The target is the bacterial energy transducer TonB.

Target sequence: MSQKPQRKKQFVRTPAYPGGSKALRDFIQRNVRYPTEALVKRIEGDVHVAFEVDEEGYVHRPRVLRGIGYGCDEEAVRVVSLLRYRPVRNRGVKVTAHMDLVIHFRLPSAQPLEIVYHYRPASDS

Starting minibinder: NLEIEFRLKDKKRPLLIRATARIEKVGDKTRLRIITYINDEKRGRRRKFIAEEIVDLSIDLTPEDIKLIVLSRVEQAILLLEEEEEKQ

Predicted structure:
């Protein structure tokens, strides 16, 4: 025979991102700005970010669990801070969900580029 | 000053994306100025400014380094343009 808790649950299941995981990945991809230092040094990798989501869907306290440096950790935190999850309605209990994400940094792949290289000396004609 | 110009042509989308990089000297420091813009062919040959980035050069950058930086910014610009088109 178990003791029943109060009528309200004390936790919220995983927050939902509007549009699902595809929308979340697209948002991250559009908003991540690859750090120049990382690009020059050809740094690739994954940054693991933990954060909290409140009942209104806002992200709080993002922090790096495992990083790769070269500015990528700071960029991953910045982008995670921009996320907005779907609010939790009509529960009356304030809860905070604990989440984590992996932010991927991959060098731009080969693209069909037409390169026009101009050299302009500082002087004369 | 060294001026480098790149051109990206997306065959499935007739947008021309161009970026230029210019080396500037400020005092005894060298800076790289990168300007990324798009020619919107639907509106003729209008140029649309996307981004300007200044990189202080504490190390020598190769043409390949510059190309990689520009490519990263162009990829981001393409994704943003795709989002705008989907809202139409």
């Amino acid at each position: 025979m178990s003791q029943k808790p109060q009528r309200k649950k004390q936790f919220v299941r995983t927050p939902a991102y509007p549009g699902g995981s595809k929308a979340l990945r697209d948002f991250i991809q559009r908003n991540v700005r690859y750090p120049t230092e990382a690009l020059v040094k050809r740094i690739e990798g994954d940054v693991h970010v933990a954060f909290e989501v409140d009942e209104e869907g806002y992200v709080h306290r993002p922090r790096v669990l495992r990083g790769i440096g070269y500015g990528c950790d700071e960029e991953a935190v910045r982008v995670v801070s921009l996320l907005r999850y779907r609010p939790v309605r009509n529960r009356g209990v304030k809860v905070t969900a604990h989440m984590d994400l992996v932010i991927h940094f991959r060098l731009p792949s080969a693209q069909p580029l037409e390169i026009v290289y101009h050299y302009r000396p500082a002087s004369d004609s | 000053n060294l001026e480098i110009e790149f051109r990206l042509k997306d065959k499935k989308r007739p947008l021309l994306i161009r970026a230029t990089a210019r080396i500037e000297k400020v005092g005894d420091k060298t800076r790289l100025r990168i300007i990324t813009y798009i020619n919107d062919e639907k509106r003729g040959r209008r140029r649309k400014f996307i981004a300007e980035e200044i990189v202080d050069l504490s190390i020598d950058l190769t043409p390949e380094d510059i190309k990689l930086i520009v490519l990263s910014r162009v990829e981001q610009a393409i994704l943003l343009l795709e989002e705008e088109e989907e809202k139409q």

Every structure and binding effect described here is predicted by computer, not measured.

The first mutant is I23V, in the binder's second strand, where the isoleucine makes no lasting contact with TonB. The predicted binding outlook is positive, and this mutant becomes the parent for further changes. The valine also stays out of the interface, but binder I78 now rests against target L113. A smaller side chain may let the fold settle differently, though the contacts offer no direct explanation.

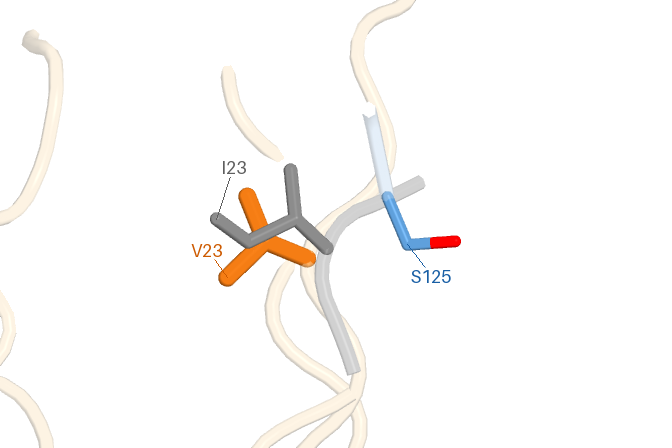
I23V with target S125, the old binder overlaid on the new pose, showing the old side chain in gray, the new one in orange and the target in blue. Each close-up shows one of several predicted models, with close polar atoms joined by dashes; only those that persist from model to model count as bonds in the text.

L8V shortens a first-strand leucine that only grazes target P112 and L113. With this change, predicted affinity holds steady, and the parent stays. The valine sits against L113, apparently a fair exchange for the leucine's light contacts.

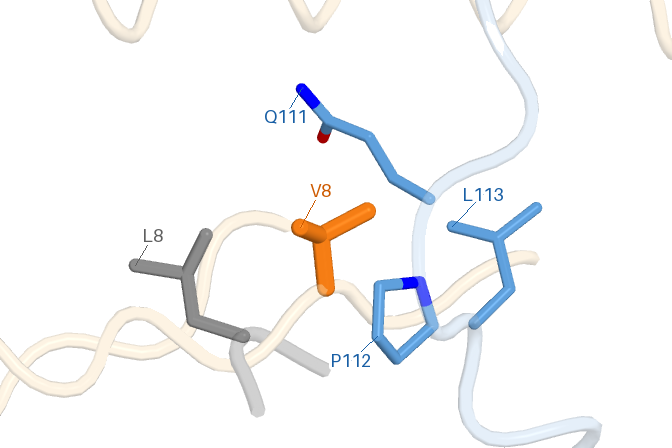
L8V with target Q111, P112 and L113.

V23M/Q76E changes the noncontacting valine along with a helix glutamine that hydrogen-bonds to the backbone of target R30 and V32. Following these mutations, computed binding is reduced. M23 still makes no stable contact, while E76 lies against target R33 and bonds to the backbone of Y34 instead. Binder D65 also loses touch with target V40. Glutamate cannot donate hydrogen bonds as glutamine does, which may matter, but the larger methionine could also be responsible.

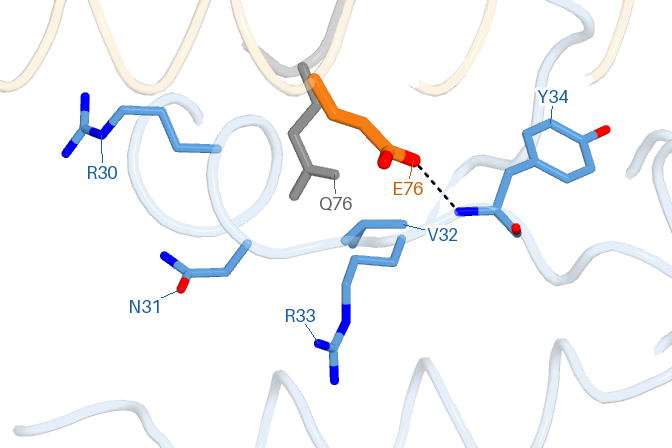
Q76E with the target stretch from R30 to Y34.

K9F/K67Q replaces two binder lysines. K9, in a loop, shares a backbone hydrogen bond with target P112 and leans on P112 and L113, while K67, in the helix, touches target H118. The predicted binding verdict is steady, so neither mutation is kept. F9 only brushes P112 and L113, Q67 hydrogen-bonds to target Y117, and binder F6 and I78 lose contact with L113. The gains and losses may cancel.

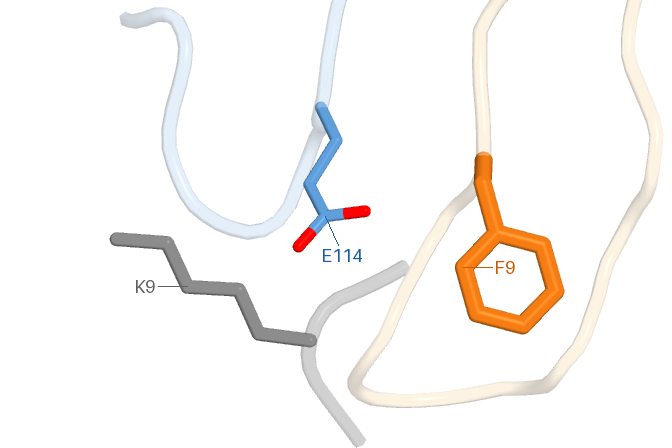
K9F with target E114, the old binder overlaid on the new pose.

E83L replaces a helix glutamate that lies against target R30 and forms a salt bridge with it. The modeled complex suggests looser binding than the parent's. The leucine touches target D26 and R30, binder L8 gains contact with target P112, and binder E86 pairs with target K22. These additions apparently do not make up for leaving R30 beside a nonpolar side chain.

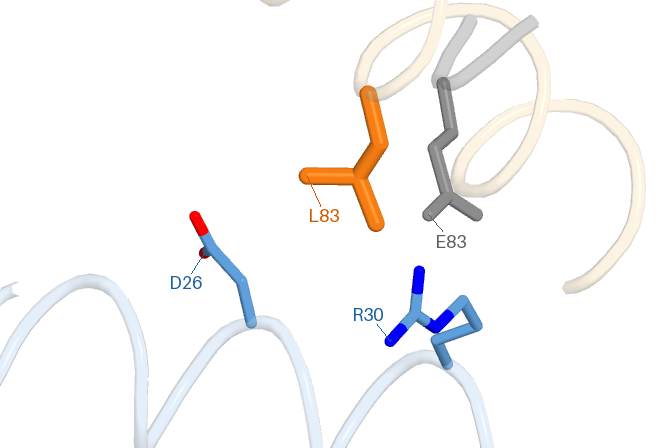
E83L with target D26 and R30.

I78L reshapes the helix side chain that rests on target L113. The computed outlook for binding is neutral, and the parent is retained. Leucine meets the same partner, so this hydrophobic contact seems to accept either branching pattern.

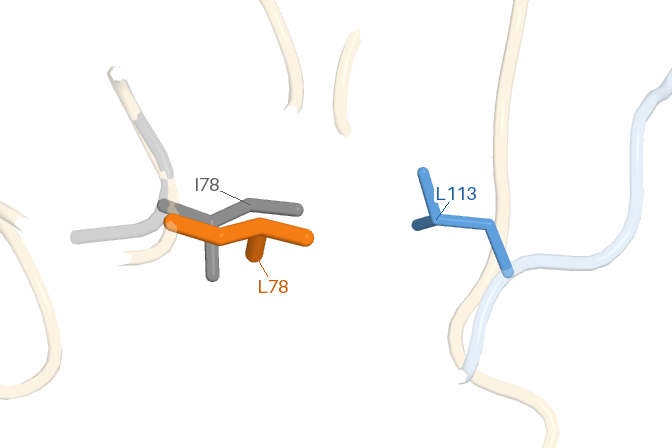
I78L with target L113.

F6Y adds a hydroxyl to a first-strand ring nestled against target L113 and I115. With this modification, predicted affinity falls. The tyrosine keeps I115 but loses L113, and binder K9 no longer presses against target P112. A polar tip probably fits poorly on this greasy patch.

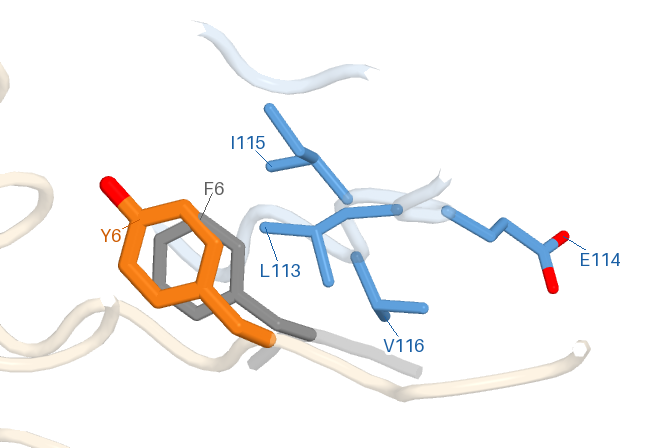
F6Y with target L113, E114, I115 and V116.

L79M alters a helix leucine in contact with target Q29. After the swap, modeled binding is weaker. Methionine reaches both Q29 and R30, and binder K9 and L71 gain contacts with target E114 and L113, respectively. However, binder Q76 loses its bond to the target's V32 backbone, and binder I78 leaves L113. The longer side chain may disturb interactions worth more than those it adds.

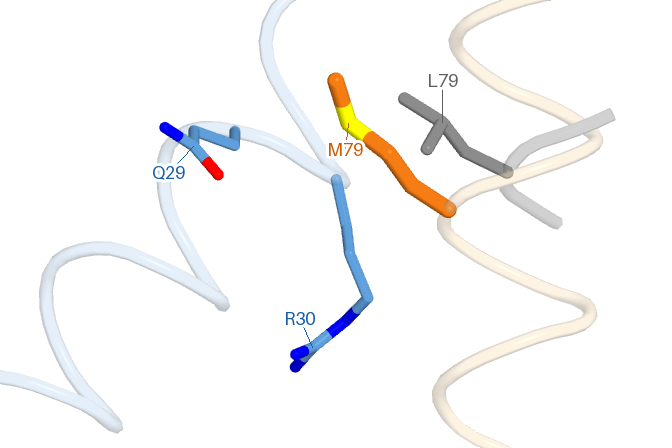
L79M with target Q29 and R30.

N1D places an acid at the binder's N-terminus, where asparagine skims target R120, P121 and S125. The computed verdict is that binding worsens. The aspartate still skims R120 and P121, while binder K9 picks up target E114 and binder I69 picks up target V40. These contacts do not explain the decline.

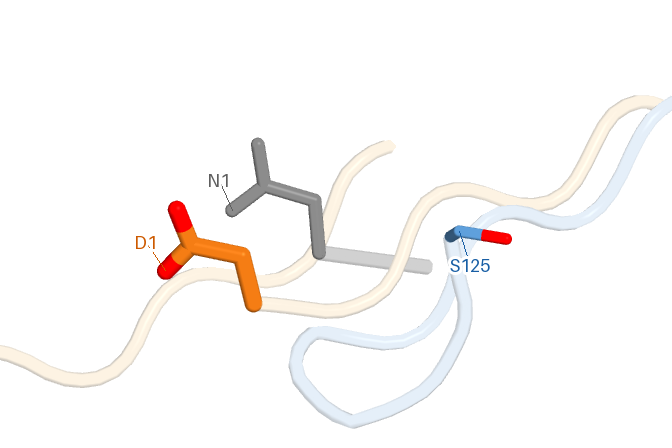
N1D with target S125.

A51D/E75K changes a fourth-strand alanine with no stable target contact and a helix glutamate that touches target P108 and hydrogen-bonds to the S109 backbone. The modeled complex points to tighter binding, and this mutant becomes the parent. D51 forms a salt bridge with target R33, as binder E53 now does too, and K75 bonds to the backbone of target S109 and Q111. Binder R73 also comes up against R33, despite their like charges. The acids plausibly offset that repulsion, and lysine is a good donor for backbone carbonyls, but neither mutation can be credited alone.

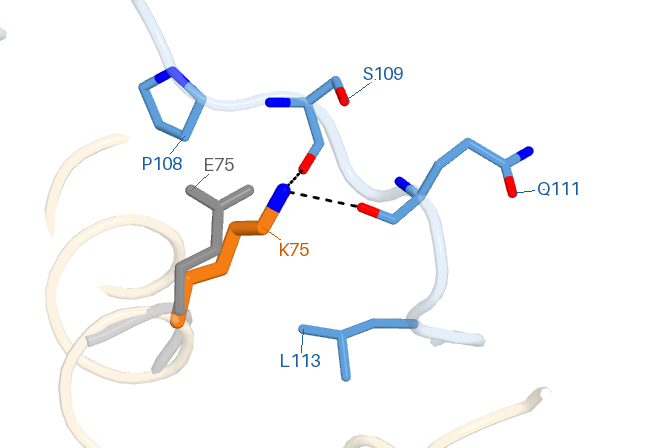
E75K with target P108, S109, Q111 and L113.

D51P/D65N replaces the aspartate paired with target R33 and a helix aspartate that touches target V40 and forms a salt bridge with R42. Predicted binding looks neutral, so the parent stands. P51 has no lasting contact, N65 keeps V40 and hydrogen-bonds to R42, and binder V55 loses target T36. Neither salt bridge appears essential, which hints, without proof, that K75 matters more in the preceding gain.

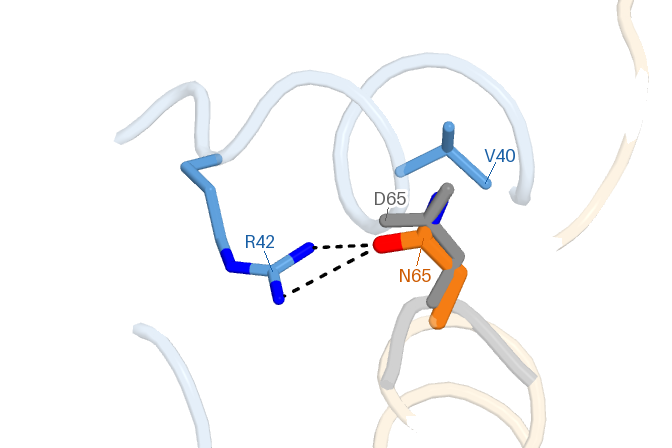
D65N with target V40 and R42.

K67R keeps the positive charge at the helix position beside target H118. The mutation leaves expected affinity about where it was and is not carried forward. Arginine makes only glancing contact with H118. Together with the earlier mutant containing glutamine, this suggests a tolerant position.

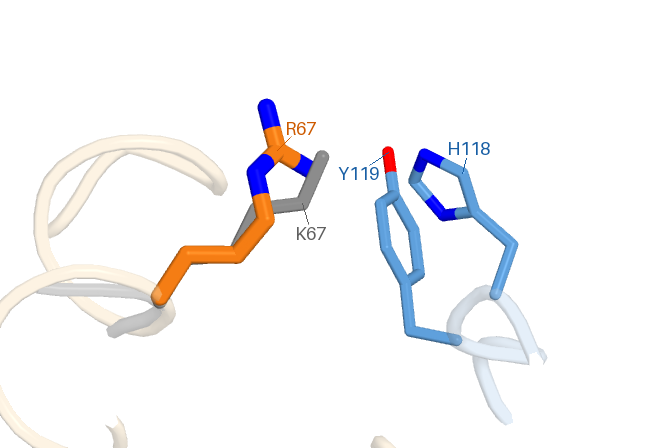
K67R with target H118 and Y119.

R22Y/L71W puts aromatics in place of a second-strand arginine with no regular target contact and a helix leucine lying along target P108, S109 and A110. Following this pair, predicted binding drops. Y22 stays off the target. W71 contacts target P108, Q111 and L113 and bonds to the S109 backbone, but binder K75 loses its bonds to S109 and Q111, and binder Q76 loses its bond to target V32. The bulky indole may crowd out the lysine, though an effect of Y22 cannot be excluded.

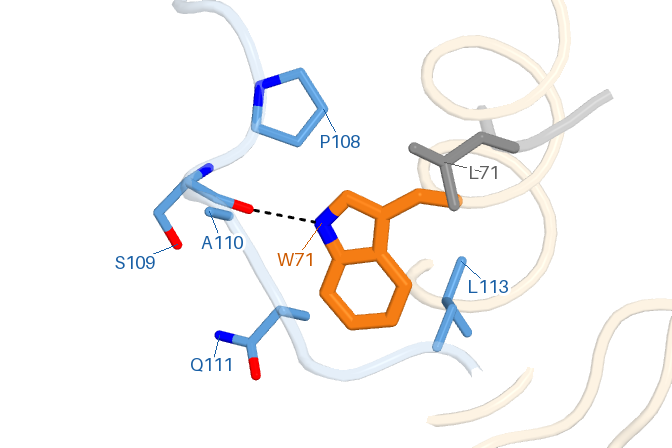
L71W with target P108, S109, A110, Q111 and L113.

E83N returns to the helix glutamate that pairs with target R30. The verdict on modeled binding is no real change, and E83 stays. Asparagine lies against R30 and hydrogen-bonds to it, while binder K9 trades its backbone bond with target P112 for a salt bridge with E114. Since leucine fares worse here, R30 seems to want a polar partner, though not necessarily a charged one.

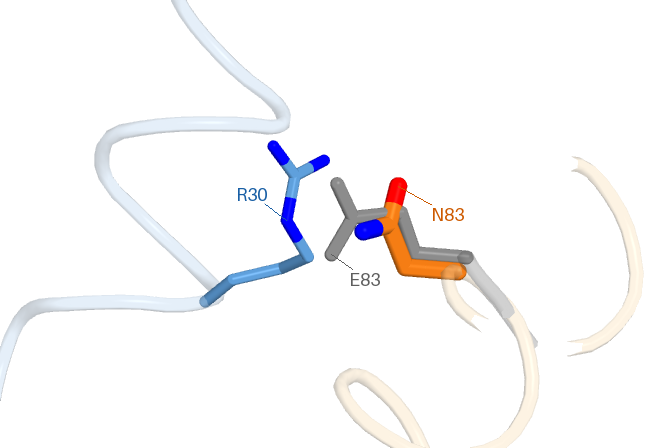
E83N with target R30.

I69M changes a helix isoleucine seated against target T36 and L39. The modeled complex indicates a weaker hold than the parent's. Methionine touches the same residues, so the contacts alone give no reason. The stiffer, branched isoleucine may simply fit this surface better.

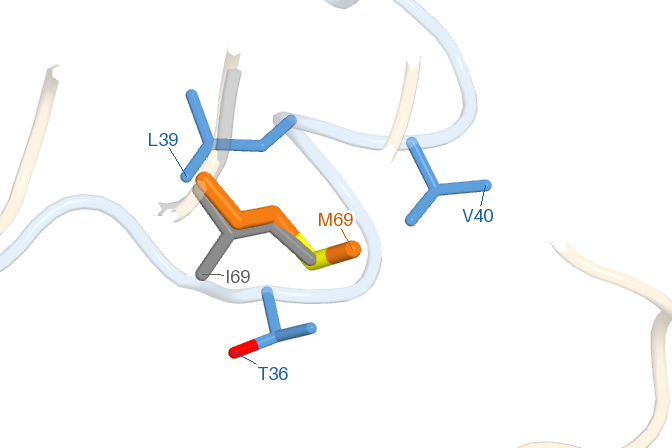
I69M with target T36, L39 and V40.

R73N shortens the helix arginine that lies against the like-charged target R33 and hydrogen-bonds to target T36 and the Y34 backbone. The predicted outlook for binding is negative. Asparagine makes no lasting contact, and binder E53 loses its salt bridge to R33. Packing is also lost between binder K9 and target P112, and between binder L57 and target T36. Arginine's reach and hydrogen bonds apparently outweigh any repulsion.

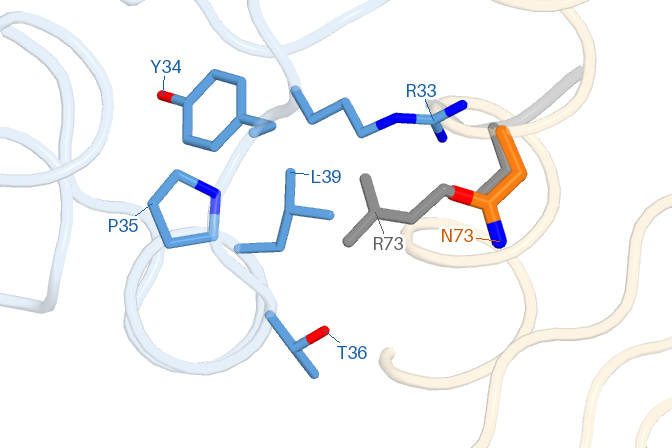
R73N with target R33, Y34, P35, T36 and L39.

E5I replaces a first-strand glutamate that lies alongside target V116 and Y117 and shares backbone hydrogen bonds with them. Through this mutation, predicted affinity rises, and the change is kept. Isoleucine preserves the backbone bonds and rests on Y117. Elsewhere, binder K9 leaves target P112 for a salt bridge with E114, and binder L57 shifts from target T36 to E37. Beta-branched residues favor strands, so isoleucine may steady the pairing while giving the tyrosine a hydrophobic neighbor.

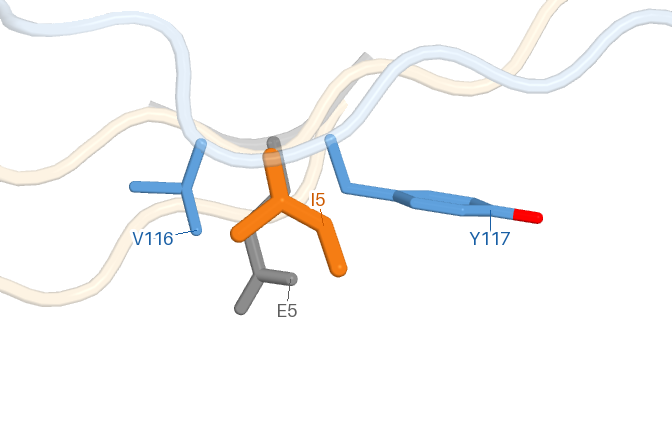
E5I with target V116 and Y117.

The best design carries E5I/I23V/A51D/E75K. It is predicted to bind far better than the starting design, and its interface is modeled with confidence.

Final sequence: NLEIIFRLKDKKRPLLIRATARVEKVGDKTRLRIITYINDEKRGRRRKFIDEEIVDLSIDLTPEDIKLIVLSRVKQAILLLEEEEEKQ

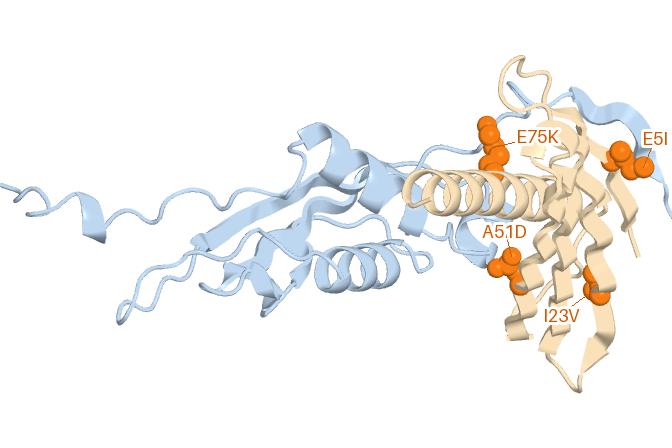
The whole final complex, with TonB in pale blue, the binder in pale orange and the side chains that differ from the start as orange spheres.

The predictions favor a binder whose first strand pairs, backbone to backbone, with TonB's E114 to Y119 strand. There they prefer isoleucine to glutamate at binder position 5, beside target Y117, and phenylalanine to tyrosine at position 6, against target L113 and I115.

Along the binder's helix, they favor branched hydrophobic side chains: I69 on target T36 and L39, L71 along target P108 to A110, isoleucine or leucine at 78 on target L113, and L79 by target Q29 and R30. Among these sit long hydrogen-bond donors, R73, K75 and Q76, which reach the target's backbone, while a polar residue at 83 meets target R30. Binder acids at 51, 53 and 65 complement target R33 and R42, although those at 51 and 65 appear replaceable.

The predictions disfavor methionine at 69 or 79, leucine at 83, asparagine at 73 and aspartate at 1. Tryptophan at 71 and glutamate at 76 are also suspect, though each appears only alongside another mutation. Extra contacts are no guarantee of better predicted binding, especially when they come at the cost of hydrogen bonds to TonB's backbone.